The target was a bacterial NifU C-terminal domain-containing protein, from the NIF system that assembles iron-sulfur clusters. The site on it spanned two helical stretches and their neighboring loops, mixing hydrophobic side chains with acidic and basic ones.

Target sequence: MSEAEKMIRVIIDTEIKPALAMDGGDIEFIKFEEGKVFVRLQGACKGCPGARMTLKMGVERRLREKIPEVTEVVAVA

The binder was an antibody Fv, which started as: VH: EVQLVESGGGLVQPGGSLRLSCAASGFTFSDTKMNWVRQAPGKGLEWVSWINYDGSIIYYADSVKGRFTISRDNAKNSLSLQMNSLRDEDTAVYYCARAQREFLDYSMDVWGQGTTVTVSS VL: DIQMTQSPSSVSASVGDRVTITCRASQGIWDFLAWYQQKPGKAPKFLIYAADRLESGVPSRFSGSGSGTDFTLTISSLQPEDFATYYCLQYQNFPFTFGGGTKVEIK

Backbone model:
């Protein structure tokens, strides 16, 4: 597991997951490949239009600020 | 245009009850999380309560727990605050406020103009 | 609960001055901090979220900085319409808490 992947998991667990949990959401780290962080979005905002894109962009910004190797966050089904 | 309008404020005696309403328009209310925030005369802002989009998750400030009930009716685009066992320290302007639509950001981006609650003998 | 200590409680300044307002959180809140402007008799106006992101329509003379526990709102060149009380809000965890406010007065 790369140092970048370790940092990604820490940021997801300590910053992103607690923020999502306030309104019943969750996020699962899937993999990190070629600068892309693959995640699965879970929980209560199921079916909200644009919510998945907004979540991706928010997660992407936070990860890229701290981890230069990250180029994109990809939400998978 | 995005708008929140509070109503239901007034003068009430200690121990009394009041129900505040907040009418929402100009956005998809059922996709939003909502807050009540109050401001006592000459004082700062105090967060009161928060409710998620379908009402399944609710939080209160300790000062109002057990006395106030937040609720929403998504069919009517309305937010409510039932206030029971009112005390002098509940005197304030009460604002409803929308949580920002940007994900991972729960700051309050749209506020109503407020409704005044006065608890006095 | 996360306490927000805002300083100064008031500041007197002239048009054109640089004004700096600070908030300190009693524990780390990452960048989950917002700034609000409130004029007498009006609802708070949303200025900044995520510590440093300016809301649409807010003049560029306003800026935010900081992360963790120490945060700053800066007005680079004070204008007459900036006479107001400013509040920070932490929204990292419930209960959400505001700072005590900073009243900015024009000399």
């Amino acid at each position: 597991m790369s140092e970048a992947e370790k940092m990604i998991r820490v940021i997801i667990d300590t910053e992103i997951k607690p923020a999502l949990a306030m309104d019943g959401g969750d996020i699962e780290f899937i993999k990190f490949e070629e600068g892309k962080v693959f995640v699965r979005l879970q929980g209560a905002c199921k079916g909200c239009p644009g919510a998945r894109m907004t979540l991706k962009m928010g997660v992407e910004r936070r990860l890229r600020e701290k981890i230069p190797e990250v180029t994109e966050v990809v939400a998978v089904a | 245009e995005v708008q929140l309008v509070e109503s239901g404020g007034g003068l009430v005696q200690p121990g009394g009850s009041l129900r505040l309403s907040c009418a929402a328009s100009g956005f998809t209310f059922s996709d939003t999380k909502m807050n009540w925030v109050r401001q006592a005369p000459g004082k700062g802002l105090e967060w009161v309560s928060w409710i998620n989009y379908d009402g399944s998750i609710i939080y209160y400030a300790d000062s109002v727990k057990g006395r106030f009930t937040i609720s929403r009716d998504n069919a009517k685009n309305s937010l409510s605050l039932q206030m029971n066992s009112l005390r002098d320290e509940d005197t304030a302007v009460y604002y409803c406020a929308r949580a920002q639509r940007e994900f991972l950001d729960y700051s309050m981006d749209v506020w109503g103009q407020g409704t005044t609650v006065t608890v006095s003998s | 609960d996360i306490q927000m200590t805002q300083s100064p409680s008031s500041v007197s300044a002239s048009v054109g001055d640089r004004v700096t307002i600070t908030c300190r959180a009693s524990q780390g809140i990452w960048d989950f901090l917002a700034w609000y402007q409130q004029k007498p008799g009006k609802a708070p106006k949303f200025l900044i979220y995520a510590a440093d992101r300016l809301e649409s329509g807010v003049p560029s003379r306003f800026s935010g900085s900081g992360s963790g526990t120490d945060f700053t709102l800066t007005i680079s060149s004070l204008q007459p319409e900036d006479f107001a009380t400013y509040y920070c809000l932490q929204y990292q965890n419930f209960p959400f808490t505001f700072g005590g406010g900073t009243k900015v007065e024009i000399k």

Residues are numbered sequentially along each chain, and the binder's are marked VH or VL. All structures were modeled, and every verdict on binding was a prediction drawn from those models, with nothing measured.

Step 1 was VL p.Phe96Asp, in CDR-L3. Carrying it, the binder was predicted to bind worse than the starting design. The phenylalanine had rested against target Met22, whereas the aspartate variant could not be placed reliably. A charged carboxylate is probably a poor neighbor for a greasy methionine, and the mutation was dropped.

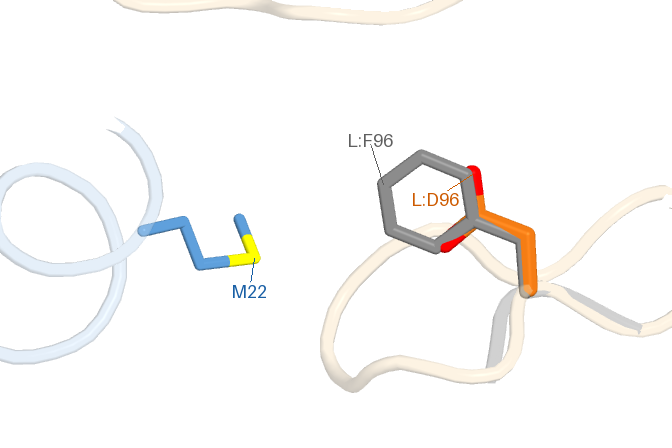
VL p.Phe96Asp is laid onto the earlier design's pose near target Met22, with the old side chain gray, the new one orange and the target's residues blue. Each close-up shows one of several predicted models, with close polar atoms joined by dashes; only those that persist from model to model count as bonds in the text.

Step 2 brought VH p.Ile57Phe, in CDR-H2, and here was the deal: predicted binding got worse. Isoleucine had packed against target Asp23, and with phenylalanine the binding arrangement became uncertain. The larger, rigid ring may not have fitted beside that loop. Isoleucine stayed.

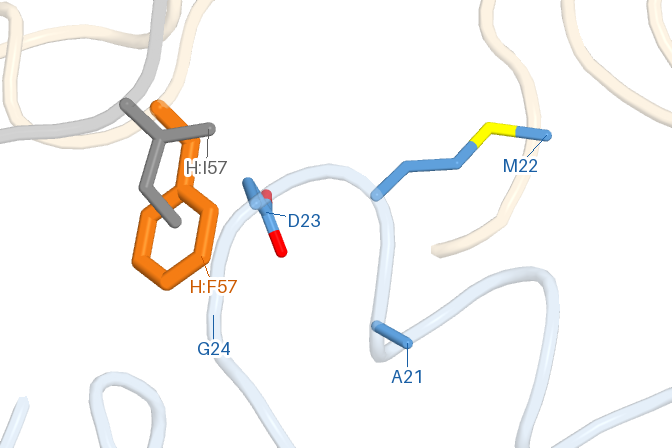
VH p.Ile57Phe is shown with target Ala21, Met22, Asp23 and Gly24.

With VH p.Tyr53Asn in place at step 3, predicted binding fell. This CDR-H2 tyrosine had made a hydrogen bond to the backbone of target Ala44. Asparagine can form such bonds too, but perhaps lacked the ring's reach and surface. No dependable structure was available to check that, and the starting design remained ahead.

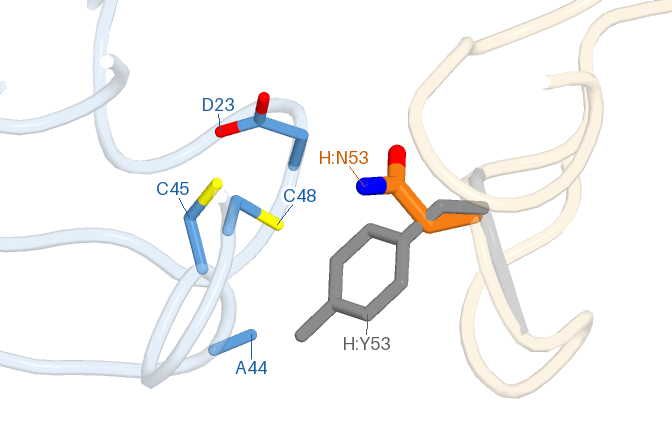
VH p.Tyr53Asn is overlaid on the earlier design's pose, with target Asp23, Ala44, Cys45 and Cys48.

For step 4, VH p.Phe103Leu versus the best design so far, the prediction read: better. In CDR-H3, phenylalanine had touched target Leu20, Thr54 and Leu55, while leucine kept only Thr54. The contacts alone did not explain the gain, though a smaller, more flexible hydrophobic side chain may have settled in more easily. The mutation was carried forward.

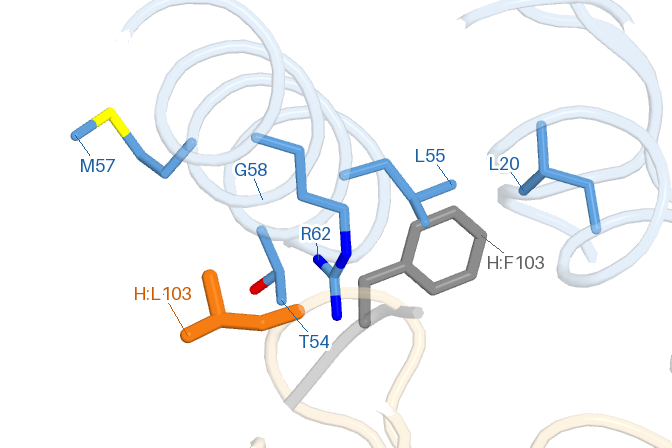
VH p.Phe103Leu appears among target Leu20, Thr54, Leu55, Met57, Gly58 and Arg62.

Step 5 set VH p.Arg101Asn against the best design so far, and its computed binding was far inferior. The CDR-H3 arginine had held no steady contact with the target, and the variant found no convincing placement, so no lost contact accounted for the drop. An effect on the loop's shape was one possibility. Arginine was retained.

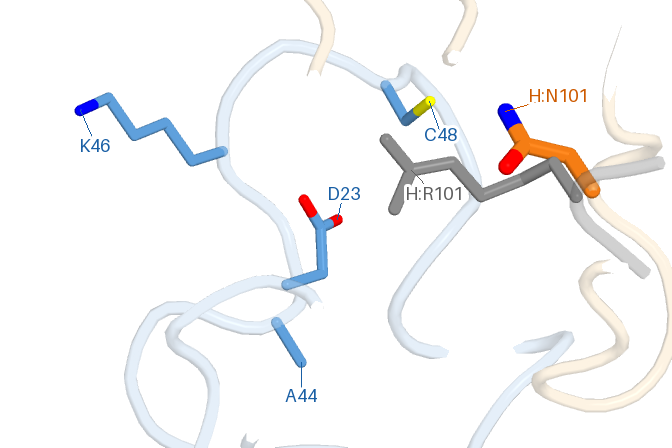
VH p.Arg101Asn is superimposed on the earlier design's pose, with target Asp23, Ala44, Lys46 and Cys48.

In step 6, the VL p.Gln92Tyr variant looked, in the model, like a far worse binder than the best design so far. This CDR-L3 glutamine had only grazed target Met22. With tyrosine the complex was poorly defined, possibly because a bulky ring crowded the neighboring loops. The mutation was set aside.

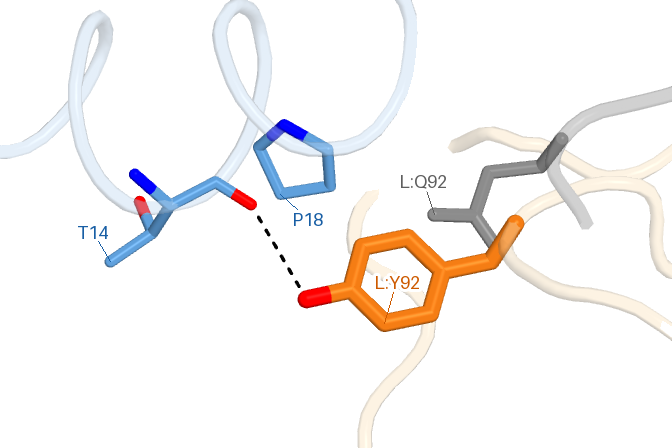
VL p.Gln92Tyr is drawn with target Thr14 and Pro18.

Carrying VL p.Phe32His at step 7, the binder was expected to bind worse than the best design so far. The CDR-L1 phenylalanine had lain against target Ala19 and Arg62. Histidine is smaller and more polar, so it plausibly covered that surface less well, although its own position was unresolved. Phenylalanine stayed.

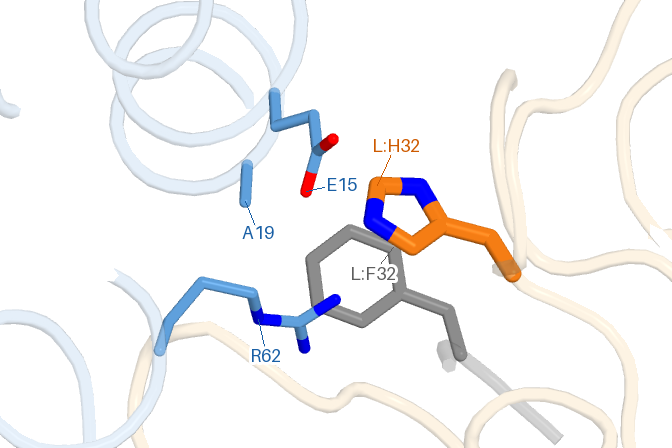
VL p.Phe32His is shown beside target Glu15, Ala19 and Arg62.

Step 8 tried VH p.Tyr53Glu, and the upshot was far worse predicted binding. In the best design so far, the tyrosine merely brushed target Lys46. Glutamate might seem a natural partner for that lysine, but no trustworthy complex emerged, and it was rejected. As with asparagine, giving up an aromatic ring for a smaller polar group may have been the problem.

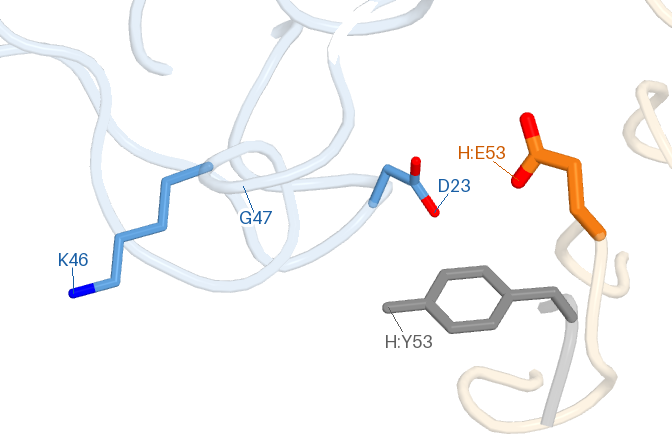
VH p.Tyr53Glu appears with target Asp23, Lys46 and Gly47.

With VH p.Tyr106Glu in place at step 9, modeled binding fell sharply. This CDR-H3 tyrosine had hydrogen-bonded to the backbones of target Ala19 and Asp23 while packing against Met22 and Asp23. The variant could not be positioned with confidence and was discarded. Glutamate likely sacrificed that packing and brought a negative charge close to the target's aspartate.

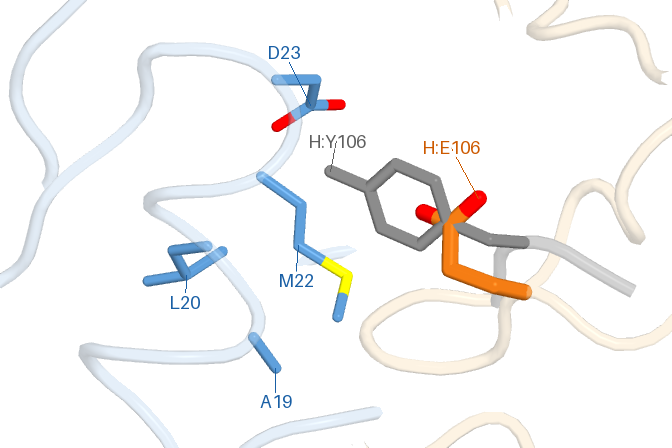
VH p.Tyr106Glu is drawn with target Ala19, Leu20, Met22 and Asp23.

Step 10 compared VH p.Tyr53Trp with the best design so far, and the computed verdict was: better. Where tyrosine had just skimmed target Lys46, tryptophan lay against target Ala44 and Cys48. Together with the asparagine and glutamate results, this suggested that the cysteine-bearing loop rewarded a broad aromatic surface. The tryptophan was kept alongside VH Leu103.

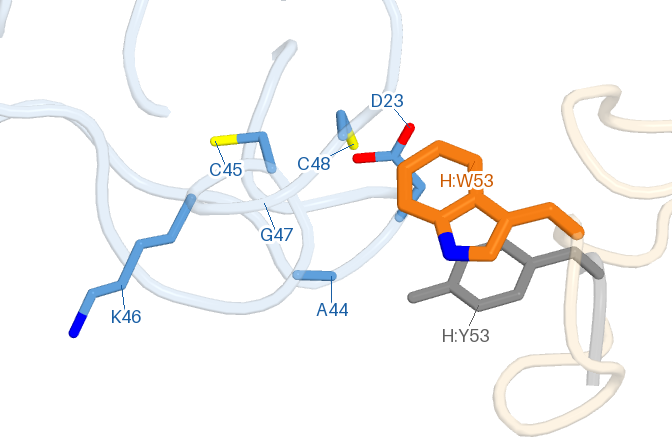
VH p.Tyr53Trp is shown with target Asp23 and the stretch from Ala44 to Cys48.

In step 11, VH p.Trp50Lys was weighed against the best design so far, and its predicted binding was far superior. The CDR-H2 tryptophan had simply leaned on target Asp23, while lysine formed a salt bridge with it, probably a better way to accommodate a charge within an interface.

Contacts shifted elsewhere too. VH Tyr59 gained a hydrogen bond to the backbone of target Met22, VL Arg53 gained one to the backbone of target Met57, and VH Glu102 settled against target Thr54. VL Phe32 lost its contact with target Arg62. The benefit may therefore have extended beyond the salt bridge, and this variant became the best design so far.

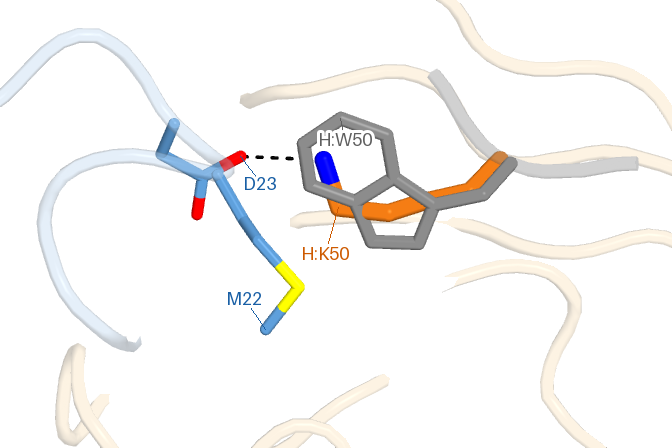
VH p.Trp50Lys appears next to target Met22 and Asp23.

At step 12, the modeled VL p.Phe96Leu variant looked like neither a better nor a worse binder than the best design so far. Phenylalanine had contacted target Met22, but leucine made no lasting contact, and VL Asp52 came near the like-charged target Glu65. Given the earlier aspartate result, staying nonpolar here seemed to matter more than touching the methionine. The mutation was not adopted.

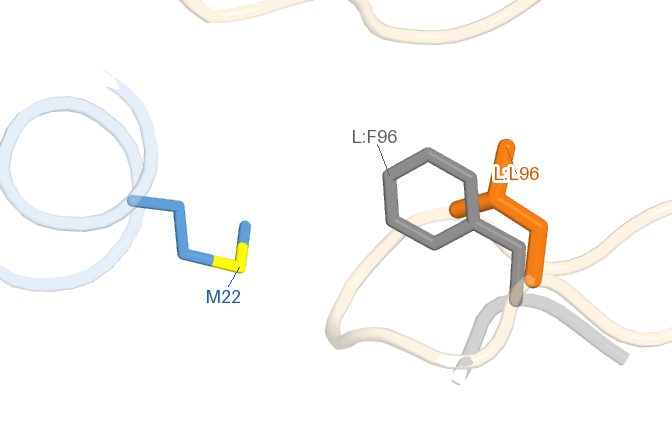
VL p.Phe96Leu is shown with target Met22.

Carrying VH p.Arg101Tyr in step 13, the binder was predicted to bind much like the best design so far. Arginine by now lightly touched target Pro49, Gly50, Met53 and Thr54. Tyrosine packed against Pro49, Gly50 and Met53 and hydrogen-bonded to the Gly50 backbone, while VH Leu103 also reached that glycine. The added contacts brought no clear benefit, so arginine stayed. Large side chains may have supported this loop in a way asparagine could not, though asparagine was tried in an earlier design.

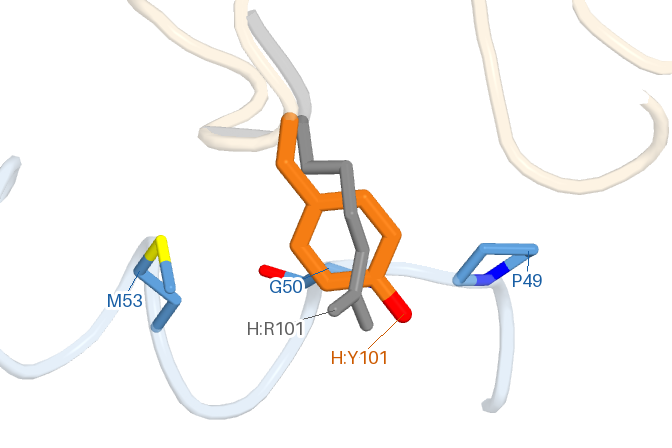
VH p.Arg101Tyr is drawn with target Pro49, Gly50 and Met53.

Here was the story with VL p.Asp31Tyr at step 14: it was predicted to bind far worse. This CDR-L1 aspartate had formed a salt bridge with target Arg62, despite sitting near the negative target Glu15. The tyrosine variant yielded no reliable structure and was dropped. Losing the bridge, adding bulk, or both presumably outweighed any relief from repulsion.

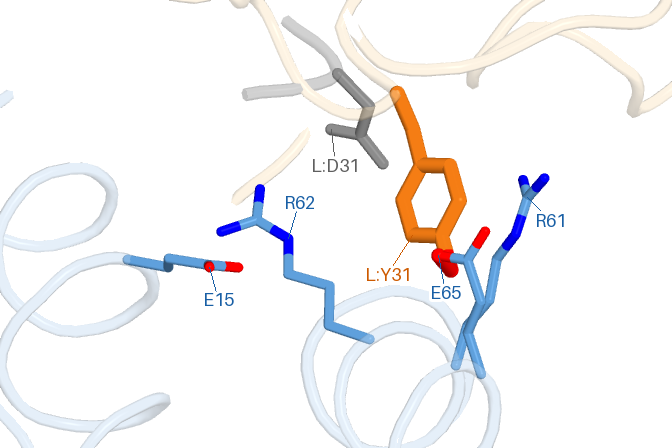
VL p.Asp31Tyr appears among target Glu15, Arg61, Arg62 and Glu65.

With VL p.Asn93Ile in place at step 15, computed binding fell. Both side chains only grazed target Met22 from CDR-L3, and the differences lay elsewhere. VH Glu102 gained a salt bridge with target Arg62, and VL Trp30 traded target Thr14 for Ile11 and Arg62. Target Glu15 lost both its packing with VL Phe32 and its closeness to VL Asp31. These mixed changes offered no clear explanation, and asparagine was retained.

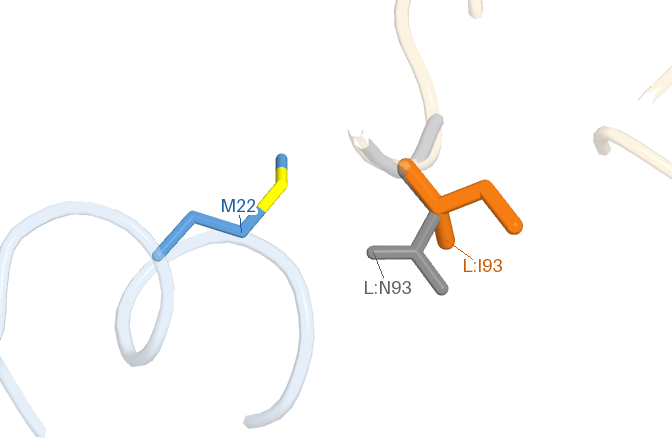
VL p.Asn93Ile is shown near target Met22.

For step 16, VL p.Gln92Thr versus the best design so far, the prediction read: about equivalent. Threonine, like glutamine, made only glancing contact with target Met22. The position seemed to tolerate a modest polar side chain where it had not tolerated tyrosine. Glutamine stayed.

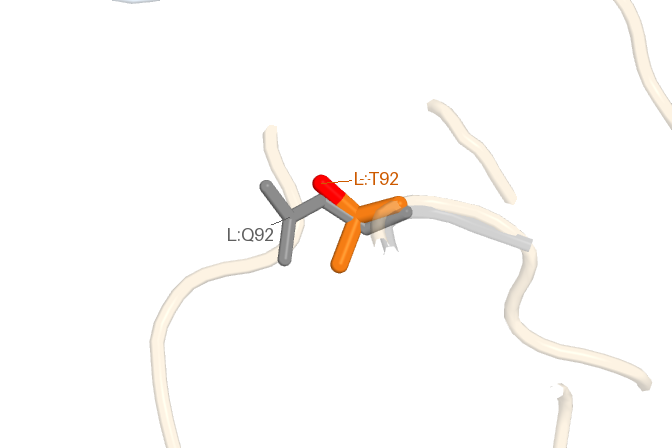
VL p.Gln92Thr is shown with no target residue close enough to be drawn.

The best design overall was the one from step 11, combining VH p.Trp50Lys, p.Tyr53Trp and p.Phe103Leu. It was predicted to bind far better than the start, with a confidently modeled interface.

Final sequence: VH: EVQLVESGGGLVQPGGSLRLSCAASGFTFSDTKMNWVRQAPGKGLEWVSKINWDGSIIYYADSVKGRFTISRDNAKNSLSLQMNSLRDEDTAVYYCARAQRELLDYSMDVWGQGTTVTVSS VL: DIQMTQSPSSVSASVGDRVTITCRASQGIWDFLAWYQQKPGKAPKFLIYAADRLESGVPSRFSGSGSGTDFTLTISSLQPEDFATYYCLQYQNFPFTFGGGTKVEIK

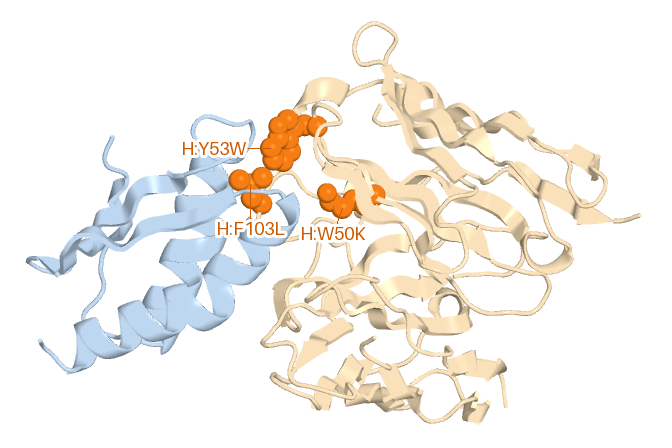
The whole final complex shows the target in pale blue and the binder in pale orange, with side chains that differ from the start as orange spheres.

So what did this target want from a binder? The predictions favored positive charge around target Asp23, where VH Lys33 and Lys50 both formed salt bridges. They also favored a broad aromatic at VH 53, against target Cys48, and leucine over phenylalanine at VH 103. In the final model that leucine touched target Leu20, Cys45, Cys48 and Thr54, while VH Leu104 covered target Ile16, Ala19, Leu20 and Gly58.

Aromatic side chains carried much of the remaining interface. VH Tyr59 and Tyr106 combined hydrogen bonds to the target's backbone with packing around its Met22, joined by VL Phe94 and Phe96, although leucine served about as well at VL 96. Along the helices, VL Trp30 and Phe32 lay against target Glu15, and the acidic VL Asp31 paired with target Arg62.

The predictions argued against swapping the aromatics at VH 53, VH 106, VL 32 or VL 96 for smaller polar or acidic residues. They also disfavored bulky rings at VH 57, VL 31 and VL 92, asparagine at VH 101 and isoleucine at VL 93. Overall, they favored side chains that matched the local charge and shape, and extra contacts alone were no guarantee of better predicted binding.